Side-chain edits in an antibody Fv modelled against a bacterial ribose-5-phosphate isomerase

An arginine on one of the target's helices gave this site its character, offering a positive charge, hydrogen-bond donors and a long aliphatic stem within a single residue. The target was a bacterial ribose-5-phosphate isomerase, and the binder was an antibody Fv. Nothing here was measured: the structures were predicted, and the effect of each edit was judged from the computed interface.

Target sequence: MPCALRQVVTYVFSDRHIKRNSLPMLYLASDHRGVVLKRKLATFCAREGIVFEDLGTHTPKPVDYPDYVKKVVARMRKHPRAQGVLICGSGIGMVIAANRYPCIRASVAHTVAEAVRGKREDNTNVLVFAGDTIHAHKAQTILAAWRATLFESVSRRTRRTHKMG

Starting design: VH: QVQLRESGPGLVKPSQTLSLTCTVSGDSVNSFSRYWNWIRQRPGRGLEWIGYIFAGDFADYNPSLRSRIAISLETAKNQLSLRLSSVSAADTAIYYCARVHFLLFAIQSDHYKVFWGQGTLVTVSS VL: DIQMTQSPSSLSASVGDRVTITCRASHNIDDYLNWYQQKPGKAPKLLIYAADDLESGVPSRFSGSGSRTDFTLTISSLQPEDFAAYYCQQGRYYPLTFGQGTRLEIK

Computed backbone of the complex, before any changes:
């Protein structure tokens, strides 16, 4: 298996019903500039029945966003179908930091179309929001669409995903 | 309790634009967890997916029809619409709207995952 | 586009019979496979989603199985109301595509 996140799937591989009933976890994290949006996304997740864990930060006190990327990645390694949401001011730092980790495919999304395309074509597993600019309703819509979208695993897209690590 | 009802002209002339409306009751077209679809069934043929719209923000279309199709929401009337331009006899079909309900794998059992309207026949003829 | 091929195209059976309809996808679609029933003059009705999950209100005599490319709809004991057309539909890739249908008729 080319990605460490897939190694955990072996525990449930022989039980099709468990795989179907295993909910994909969503791990949320932000720096201090993303706290408000993260809270609104967490409330949305609870309302919509999305199983999630909020990994911080929890206050507006300044923090170093790479520490929160590390927390999300650590959780995703334990849960093979898990996904992440990261929020900072512009989204740029979160994307850069997250993509340094193997098997993480993070992109910032400003529109539903961007998020859907990233999932369909590049199998994104971490969605990043620009907390300074995106409104909560738009972020909620993007998250819902992204979660509902499947990777279109044709030979060339699967090959590209493996080349990226 | 949820109802979807298609309406529009029964007859359309070739080269004109087909316009259909789907009126939704018992649900909101602006909901986050619904995909609002158009599907058609041509005479003696199977079902063909036309496209969807999600929350008024994003539409995606069958590539075979993409250049001729527009799907939109009218939230004030709780409706979705389909416009199909430059029609020909090949566009004669029963047209359905359908709600696809997106939920996580822990799906609440009181919602249908796919719910169809009754359909409306559109004939393209001189 | 993902081709969905149903077999058989038509089938005659008697009330009480066990019926099996198959659906083959041209590409791996995991378990993103729905089954629909359509009676003459009516809209399709969802029976099975996610290959083997029964939709609310659908009788337990209907069941689905399979994954990846090969799927089966089974009706364990036909009832008079089960004589209809049946369609499979994949939801893994866009455009969404349907099988050509199976007509189940009374013998």
């Amino acid at each position: 298996m080319p990605c460490a996140l897939r190694q955990v799937v072996t525990y449930v591989f022989s039980d099709r019903h468990i795989k179907r009933n295993s909910l994909p976890m969503l791990y949320l994290a932000s720096d201090h500039r993303g706290v408000v949006l993260k809270r609104k996304l967490a409330t949305f997740c609870a309302r919509e029945g999305i199983v999630f864990e909020d990994l911080g930060t929890h206050t507006p006190k300044p923090v170093d966003y790479p520490d929160y990327v590390k927390k999300v990645v650590a959780r995703m390694r334990k849960h093979p179908r898990a996904q992440g949401v990261l929020i900072c001011g512009s989204g740029i730092g979160m994307v850069i930091a997250a993509n340094r980790y193997p098997c993480i495919r993070a992109s910032v999304a400003h529109t539903v179309a961007e998020a859907v395309r990233g999932k369909r074509e590049d199998n994104t597993n971490v969605l990043v929001f620009a907390g300074d600019t995106i409104h909560a309703h738009k972020a909620q819509t993007i998250l819902a669409a992204w979660r509902a979208t499947l990777f279109e695993s044709v030979s060339r897209r699967t090959r590209r995903t493996h080349k990226m690590g | 309790q949820v109802q979807l009802r298609e309406s529009g002209p029964g007859l359309v002339k070739p080269s004109q634009t087909l316009s259909l409306t789907c009126t939704v009751s018992g649900d909101s077209v602006n909901s986050f967890s619904r995909y609002w679809n158009w599907i058609r069934q041509r005479p003696g043929r199977g079902l063909e997916w036309i496209g969807y719209i999600f929350a008024g923000d994003f539409a995606d279309y069958n590539p075979s029809l993409r250049s001729r199709i527009a799907i939109s929401l009218e939230t004030a009337k709780n409706q979705l619409s389909l416009r199909l331009s430059s029609v020909s006899a090949a566009d004669t079909a029963i047209y359905y709207c359908a709600r696809v309900h997106f939920l996580l794998f822990a799906i609440q059992s009181d919602h249908y995952k796919v719910f169809w309207g009754q359909g409306t026949l559109v004939t393209v003829s001189s | 586009d993902i081709q969905m091929t149903q077999s058989p195209s038509s089938l005659s059976a008697s009330v009480g019979d066990r019926v099996t309809i198959t659906c083959r996808a041209s590409h791996n679609i995991d378990d993103y496979l729905n089954w629909y029933q359509q009676k003459p003059g009516k809209a399709p009705k969802l029976l099975i989603y996610a290959a083997d999950d029964l939709e609310s209100g659908v009788p337990s005599r209907f069941s689905g199985s399979g994954s990846r490319t090969d799927f089966t709809l089974t009706i364990s004991s036909l009832q008079p109301e089960d004589f209809a057309a049946y369609y499979c539909q994949q939801g893994r890739y866009y455009p969404l595509t349907f099988g050509q249908g199976t007509r189940l008729e009374i013998k």

Numbering runs sequentially along each chain, and binder residues are labelled VH or VL. In the starting model the arginine, target Arg120, formed a salt bridge with VH Asp60, donated or shared a hydrogen bond with VH Tyr52 and lay against VL Tyr94. VH otherwise covered mostly helical surface, while VL met the target loop from Leu150 to Ser153. Each candidate was compared with the baseline, the best design up to that point.

VH Phe32→Ile raised the predicted affinity. The phenylalanine, in CDR-H1, had rested against target Phe44, His137, Gln140 and Thr141, and isoleucine kept all of these but Thr141. The pose shifted, bringing VH Leu104 onto target Ala144. A smaller hydrophobic side chain may have let the Fv settle more comfortably against the helix. This candidate became the baseline.

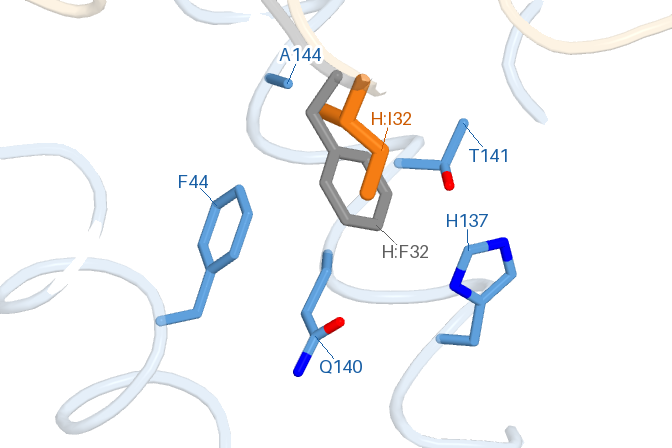
VH Phe32→Ile beside target Phe44, His137, Gln140, Thr141 and Ala144, with the old side chain in gray, the new one in orange and target residues in blue. In every panel, a dashed line is a polar contact in that particular model; the text follows the consensus of the predictions, so the two can differ.

VL Asp30→Ile + Tyr93→Asn came out behind in the prediction. Asp30 had only grazed target Val12, and isoleucine found no lasting contact. In CDR-L3, asparagine stayed against target Glu152 but lost the tyrosine's hydrogen bond to Ser153. As the pose moved, VL Arg92 also lost its bond to Ser153, and VH Leu104 left Ala144. Loosening of the hold on the target loop seemed the likelier cause, although the edits were not separated.

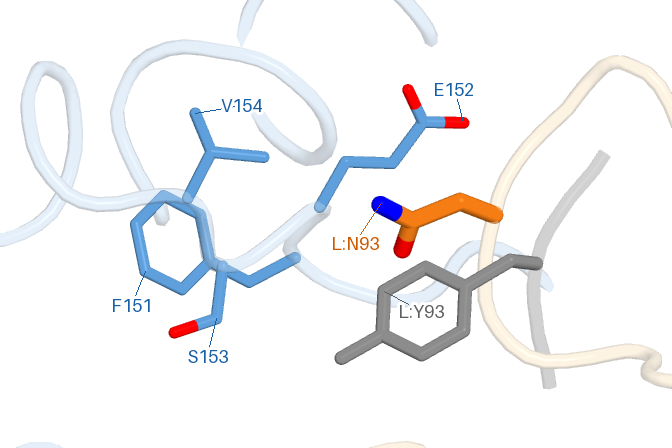
VL Tyr93→Asn with target Phe151, Glu152, Ser153 and Val154.

With VL Tyr32→Pro, predicted affinity fell. The CDR-L1 tyrosine had covered target Leu150, which proline scarcely reached. VH Ile32 gained contact with target Thr141 in the shifted pose, but this evidently did not compensate. Proline probably offered the leucine too little surface, and it may also have constrained the CDR backbone.

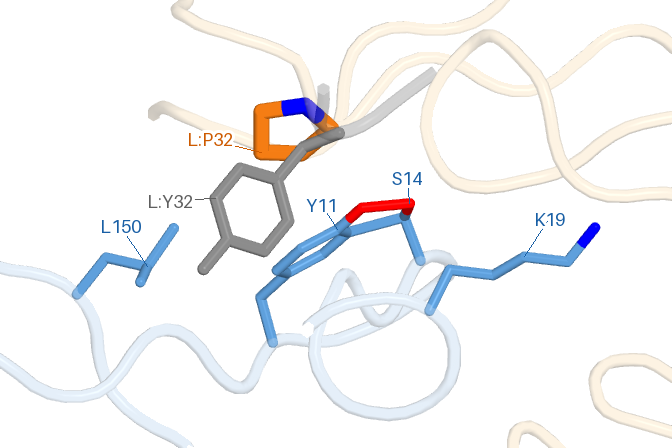
VL Tyr32→Pro with target Tyr11, Ser14, Lys19 and Leu150.

VL Asn28→Tyr left the ranking essentially unchanged. Neither side chain at this CDR-L1 position engaged the target consistently, so the added ring apparently had nothing to bury. The pose moved and VH Phe105 lost contact with target Ile50, at no evident cost. The baseline was retained.

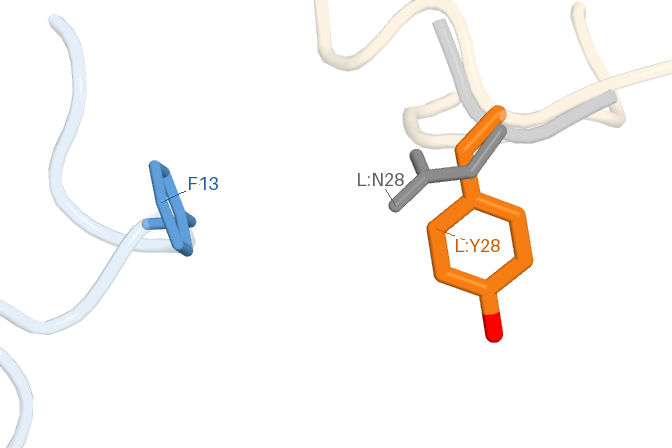
VL Asn28→Tyr with target Phe13.

VH Tyr52→Pro ranked lower. Proline could not replace the CDR-H2 tyrosine's hydrogen bond to target Arg120 and made no stable contact of its own. In the altered pose VH Ser33 gained a hydrogen bond to target Glu48, while VH Leu104 and Phe105 parted from Ala144 and Ile50, respectively. Both the missing bond and a distorted loop could have contributed.

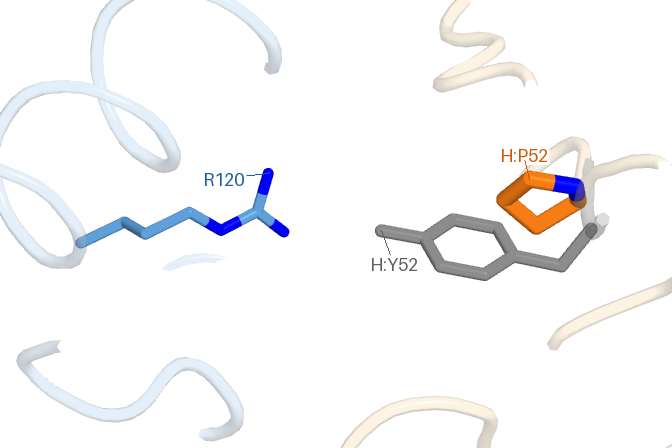
VH Tyr52→Pro with target Arg120.

VH Tyr35→Arg + Phe58→Tyr came out ahead in the prediction. Tyr35 had leaned on target Ala148, whereas arginine hydrogen-bonded to that residue's backbone, a natural role for a long donor near the end of a helix. Tyr58 preserved the phenylalanine's contacts with target Val112, Ala113 and Val116. The pose shifted, and VH Ile32 exchanged Gln140 for Ala144. The new hydrogen bond was a plausible source of the gain, but neither edit was tested alone. Both were carried into the new baseline.

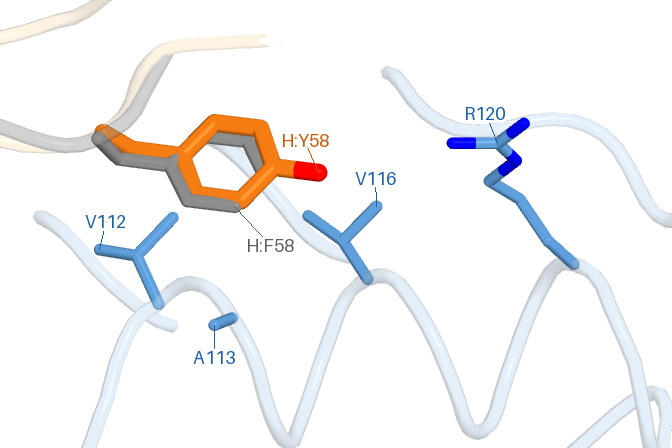
VH Phe58→Tyr with target Val112, Ala113, Val116 and Arg120.

Predicted affinity dropped with VH Phe54→Gln + VL Arg92→Trp. Phe54 had spanned target Val112, Ala144 and Ala145, a nonpolar surface where glutamine only brushed Ala145. Tryptophan kept the arginine's contact with target Leu150 but lost its hydrogen bonds to the Phe151 backbone and to Ser153. VL Tyr93 gained a bond to the Ser153 backbone, while the salt bridge from VH Asp57 to target Lys138 disappeared. Either edit could have accounted for the decline.

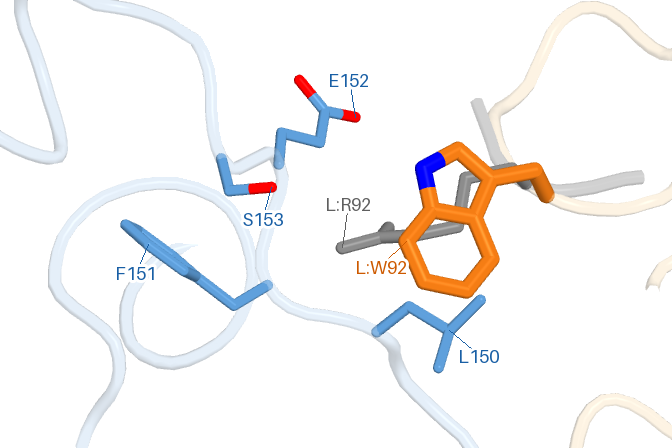
VL Arg92→Trp with target Leu150, Phe151, Glu152 and Ser153.

VL Asp53→Asn came out about level in the prediction. This CDR-L2 aspartate had bridged to target Arg20 in the starting model, but in the current baseline it merely skimmed Lys19. Asparagine made no persistent contact, and VH Phe54 slipped off target Ala144 as the pose moved. The charge seemed to contribute little in this arrangement, and the edit was not kept.

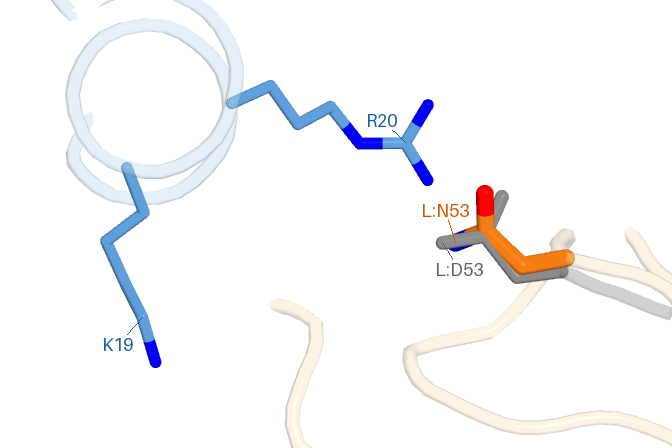
VL Asp53→Asn with target Lys19 and Arg20.

VH Tyr58→Val + VL Asp30→Asn ranked far lower. The complex could not be modelled reliably, so no new contacts could be read. In the baseline, Tyr58 covered target Val112, Ala113 and Val116, whereas Asp30 had no regular partner. Suspicion therefore fell on the loss of the ring.

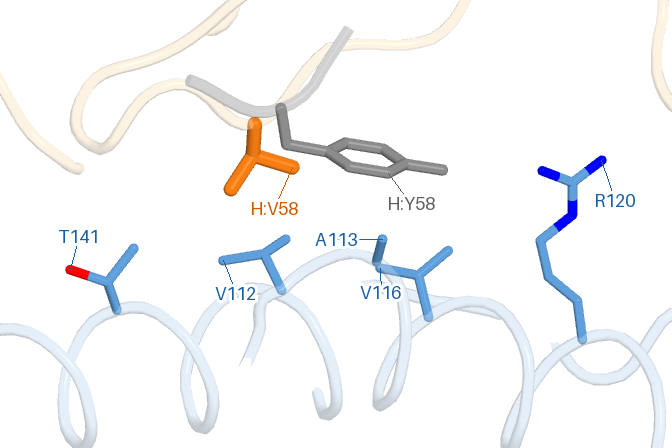
VH Tyr58→Val, laid onto the earlier design's pose, with target Val112, Ala113, Val116, Arg120 and Thr141.

For VH Phe54→Tyr + Tyr58→Arg + Phe102→Asp + VL Tyr94→Phe, predicted affinity fell sharply, and no dependable pose emerged. Arginine and aspartate put charges where rings had met nonpolar surface, at the target's Val112 patch and at Ala148, respectively. The other edits added a hydroxyl near target Ala144 and Ala145 and removed one near Arg120. The charged replacements looked the most disruptive, but the loss could not be apportioned.

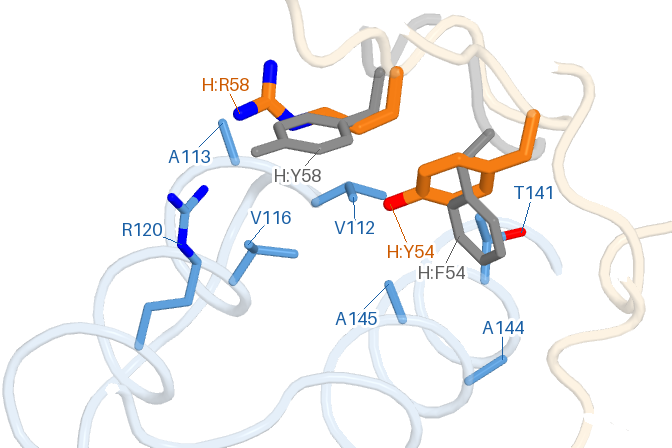
VH Phe54→Tyr + Tyr58→Arg, laid onto the earlier design's pose, with target Val112, Ala113, Val116, Arg120, Thr141, Ala144 and Ala145.

VH Tyr58→Val on its own came out far behind in the prediction, again without a trustworthy pose. This edit was thus sufficient to produce a loss like that seen when it accompanied VL Asp30→Asn. Hydrophobicity alone was apparently not enough. Phenylalanine and tyrosine both reached across target Val112, Ala113 and Val116, and the short, branched valine presumably could not.

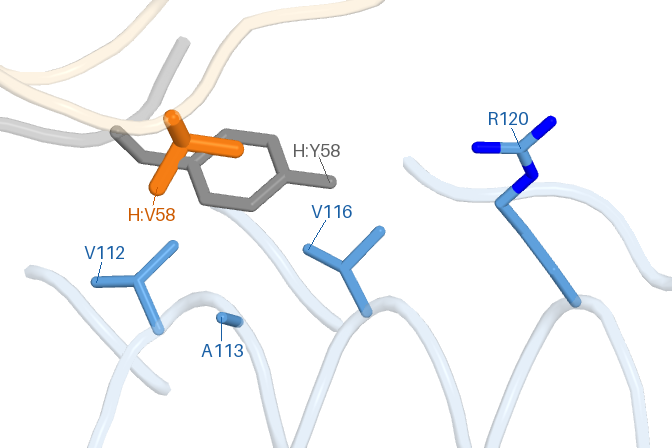
VH Tyr58→Val with target Val112, Ala113, Val116 and Arg120.

VL Arg92→Tyr + Tyr93→Val brought a steep fall in predicted affinity, and the placement of the Fv became uncertain. The original pair had lain along target Leu150 and Glu152 and hydrogen-bonded to Phe151 and Ser153. Tyrosine lacks arginine's flexible array of donors, and valine has no polar side-chain group, so the grip on this loop was probably undone.

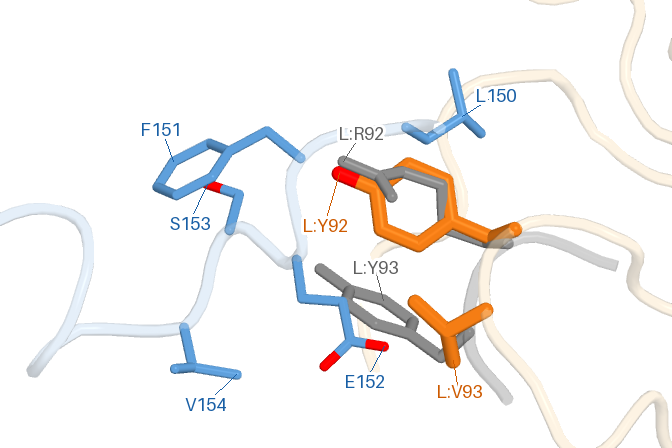
VL Arg92→Tyr + Tyr93→Val with target Leu150, Phe151, Glu152, Ser153 and Val154.

VL Asp53→Gln + Arg92→Leu ranked far below the baseline and yielded no credible docked model. Leucine might suit target Leu150, but its side chain cannot bond to the Phe151 backbone or Ser153. Because Asp53 was only marginally engaged and had tolerated asparagine, the arginine was the more probable loss, though it was never replaced in isolation.

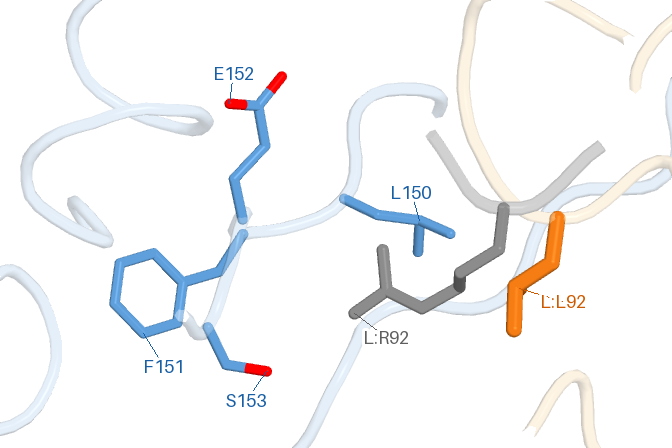
VL Arg92→Leu with target Leu150, Phe151, Glu152 and Ser153.

With VH Phe105→Gly + Ile107→Tyr + His111→Gln + VL Ala50→Gln, predicted affinity rose. In CDR-H3, Phe105 had rested on target Gly49 and Ile50, while glycine only lightly met these residues, Leu23 and Glu48. Tyr107 gave up the isoleucine's contact with target Pro24, and VH position 111 remained unengaged. VL Gln50 came within slight reach of target Arg20. The pose shifted, with VH Phe54 trading Ala144 for Thr141. These contacts did not explain the gain, though a less bulky, more flexible CDR-H3 may have allowed better seating. All four edits were kept.

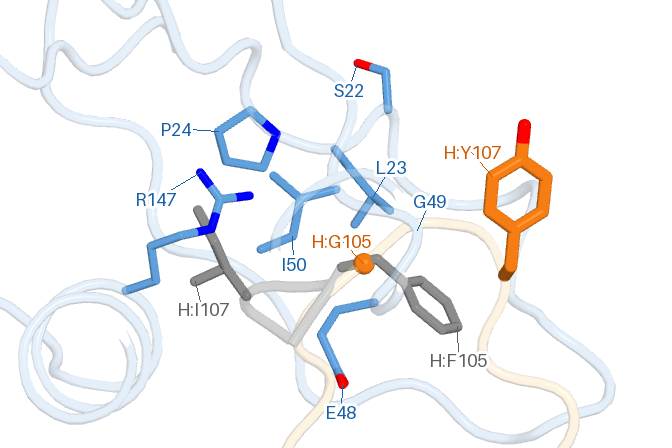
VH Phe105→Gly + Ile107→Tyr with target Ser22, Leu23, Pro24, Glu48, Gly49, Ile50 and Arg147.

That candidate was the best overall. It also carried VH Phe32→Ile, Tyr35→Arg and Phe58→Tyr, and it ranked far above the starting design, although its predicted interface was only moderately confident.

Final design: VH: QVQLRESGPGLVKPSQTLSLTCTVSGDSVNSISRRWNWIRQRPGRGLEWIGYIFAGDYADYNPSLRSRIAISLETAKNQLSLRLSSVSAADTAIYYCARVHFLLGAYQSDQYKVFWGQGTLVTVSS VL: DIQMTQSPSSLSASVGDRVTITCRASHNIDDYLNWYQQKPGKAPKLLIYQADDLESGVPSRFSGSGSRTDFTLTISSLQPEDFAAYYCQQGRYYPLTFGQGTRLEIK

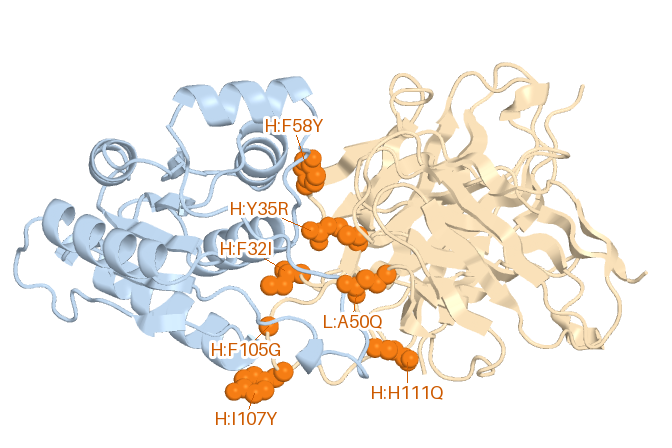
The whole final complex, with the target in pale blue, the binder in pale orange and side chains that differ from the start as orange spheres.

The predictions favored broad nonpolar cover of this target's helices, held in place by polar contacts. The clearest preference was for an aromatic ring at VH 58 over target Val112, Ala113 and Val116. Beside it, the final model placed VH Phe54 on Val112, Thr141 and Ala145, Phe102 on Ala148, and Leu104 on Glu48 and Ala144. At VH 32, facing target Phe44, isoleucine was preferred to phenylalanine. VH Arg35 was retained, but its backbone bond was not among the final contacts.

The target's basic residues were met by acidic or hydrogen-bonding partners: VH Tyr52 and Asp60 for Arg120, which also lay against VL Tyr94, and VH Asp57 for Lys138. VL Asp31, Asp52 and Asp53 bridged to Arg20, although Asp53 had been dispensable in an earlier pose. On the target loop from Leu150 to Ser153, the predictions favored the ring of VL Tyr32 and, on evidence from combined edits, the long hydrogen-bonding side chains of VL Arg92 and Tyr93. They argued against shortening VH 58, placing proline at VH 52 or VL 32 and, less certainly, setting polar or charged groups over the nonpolar helical patches.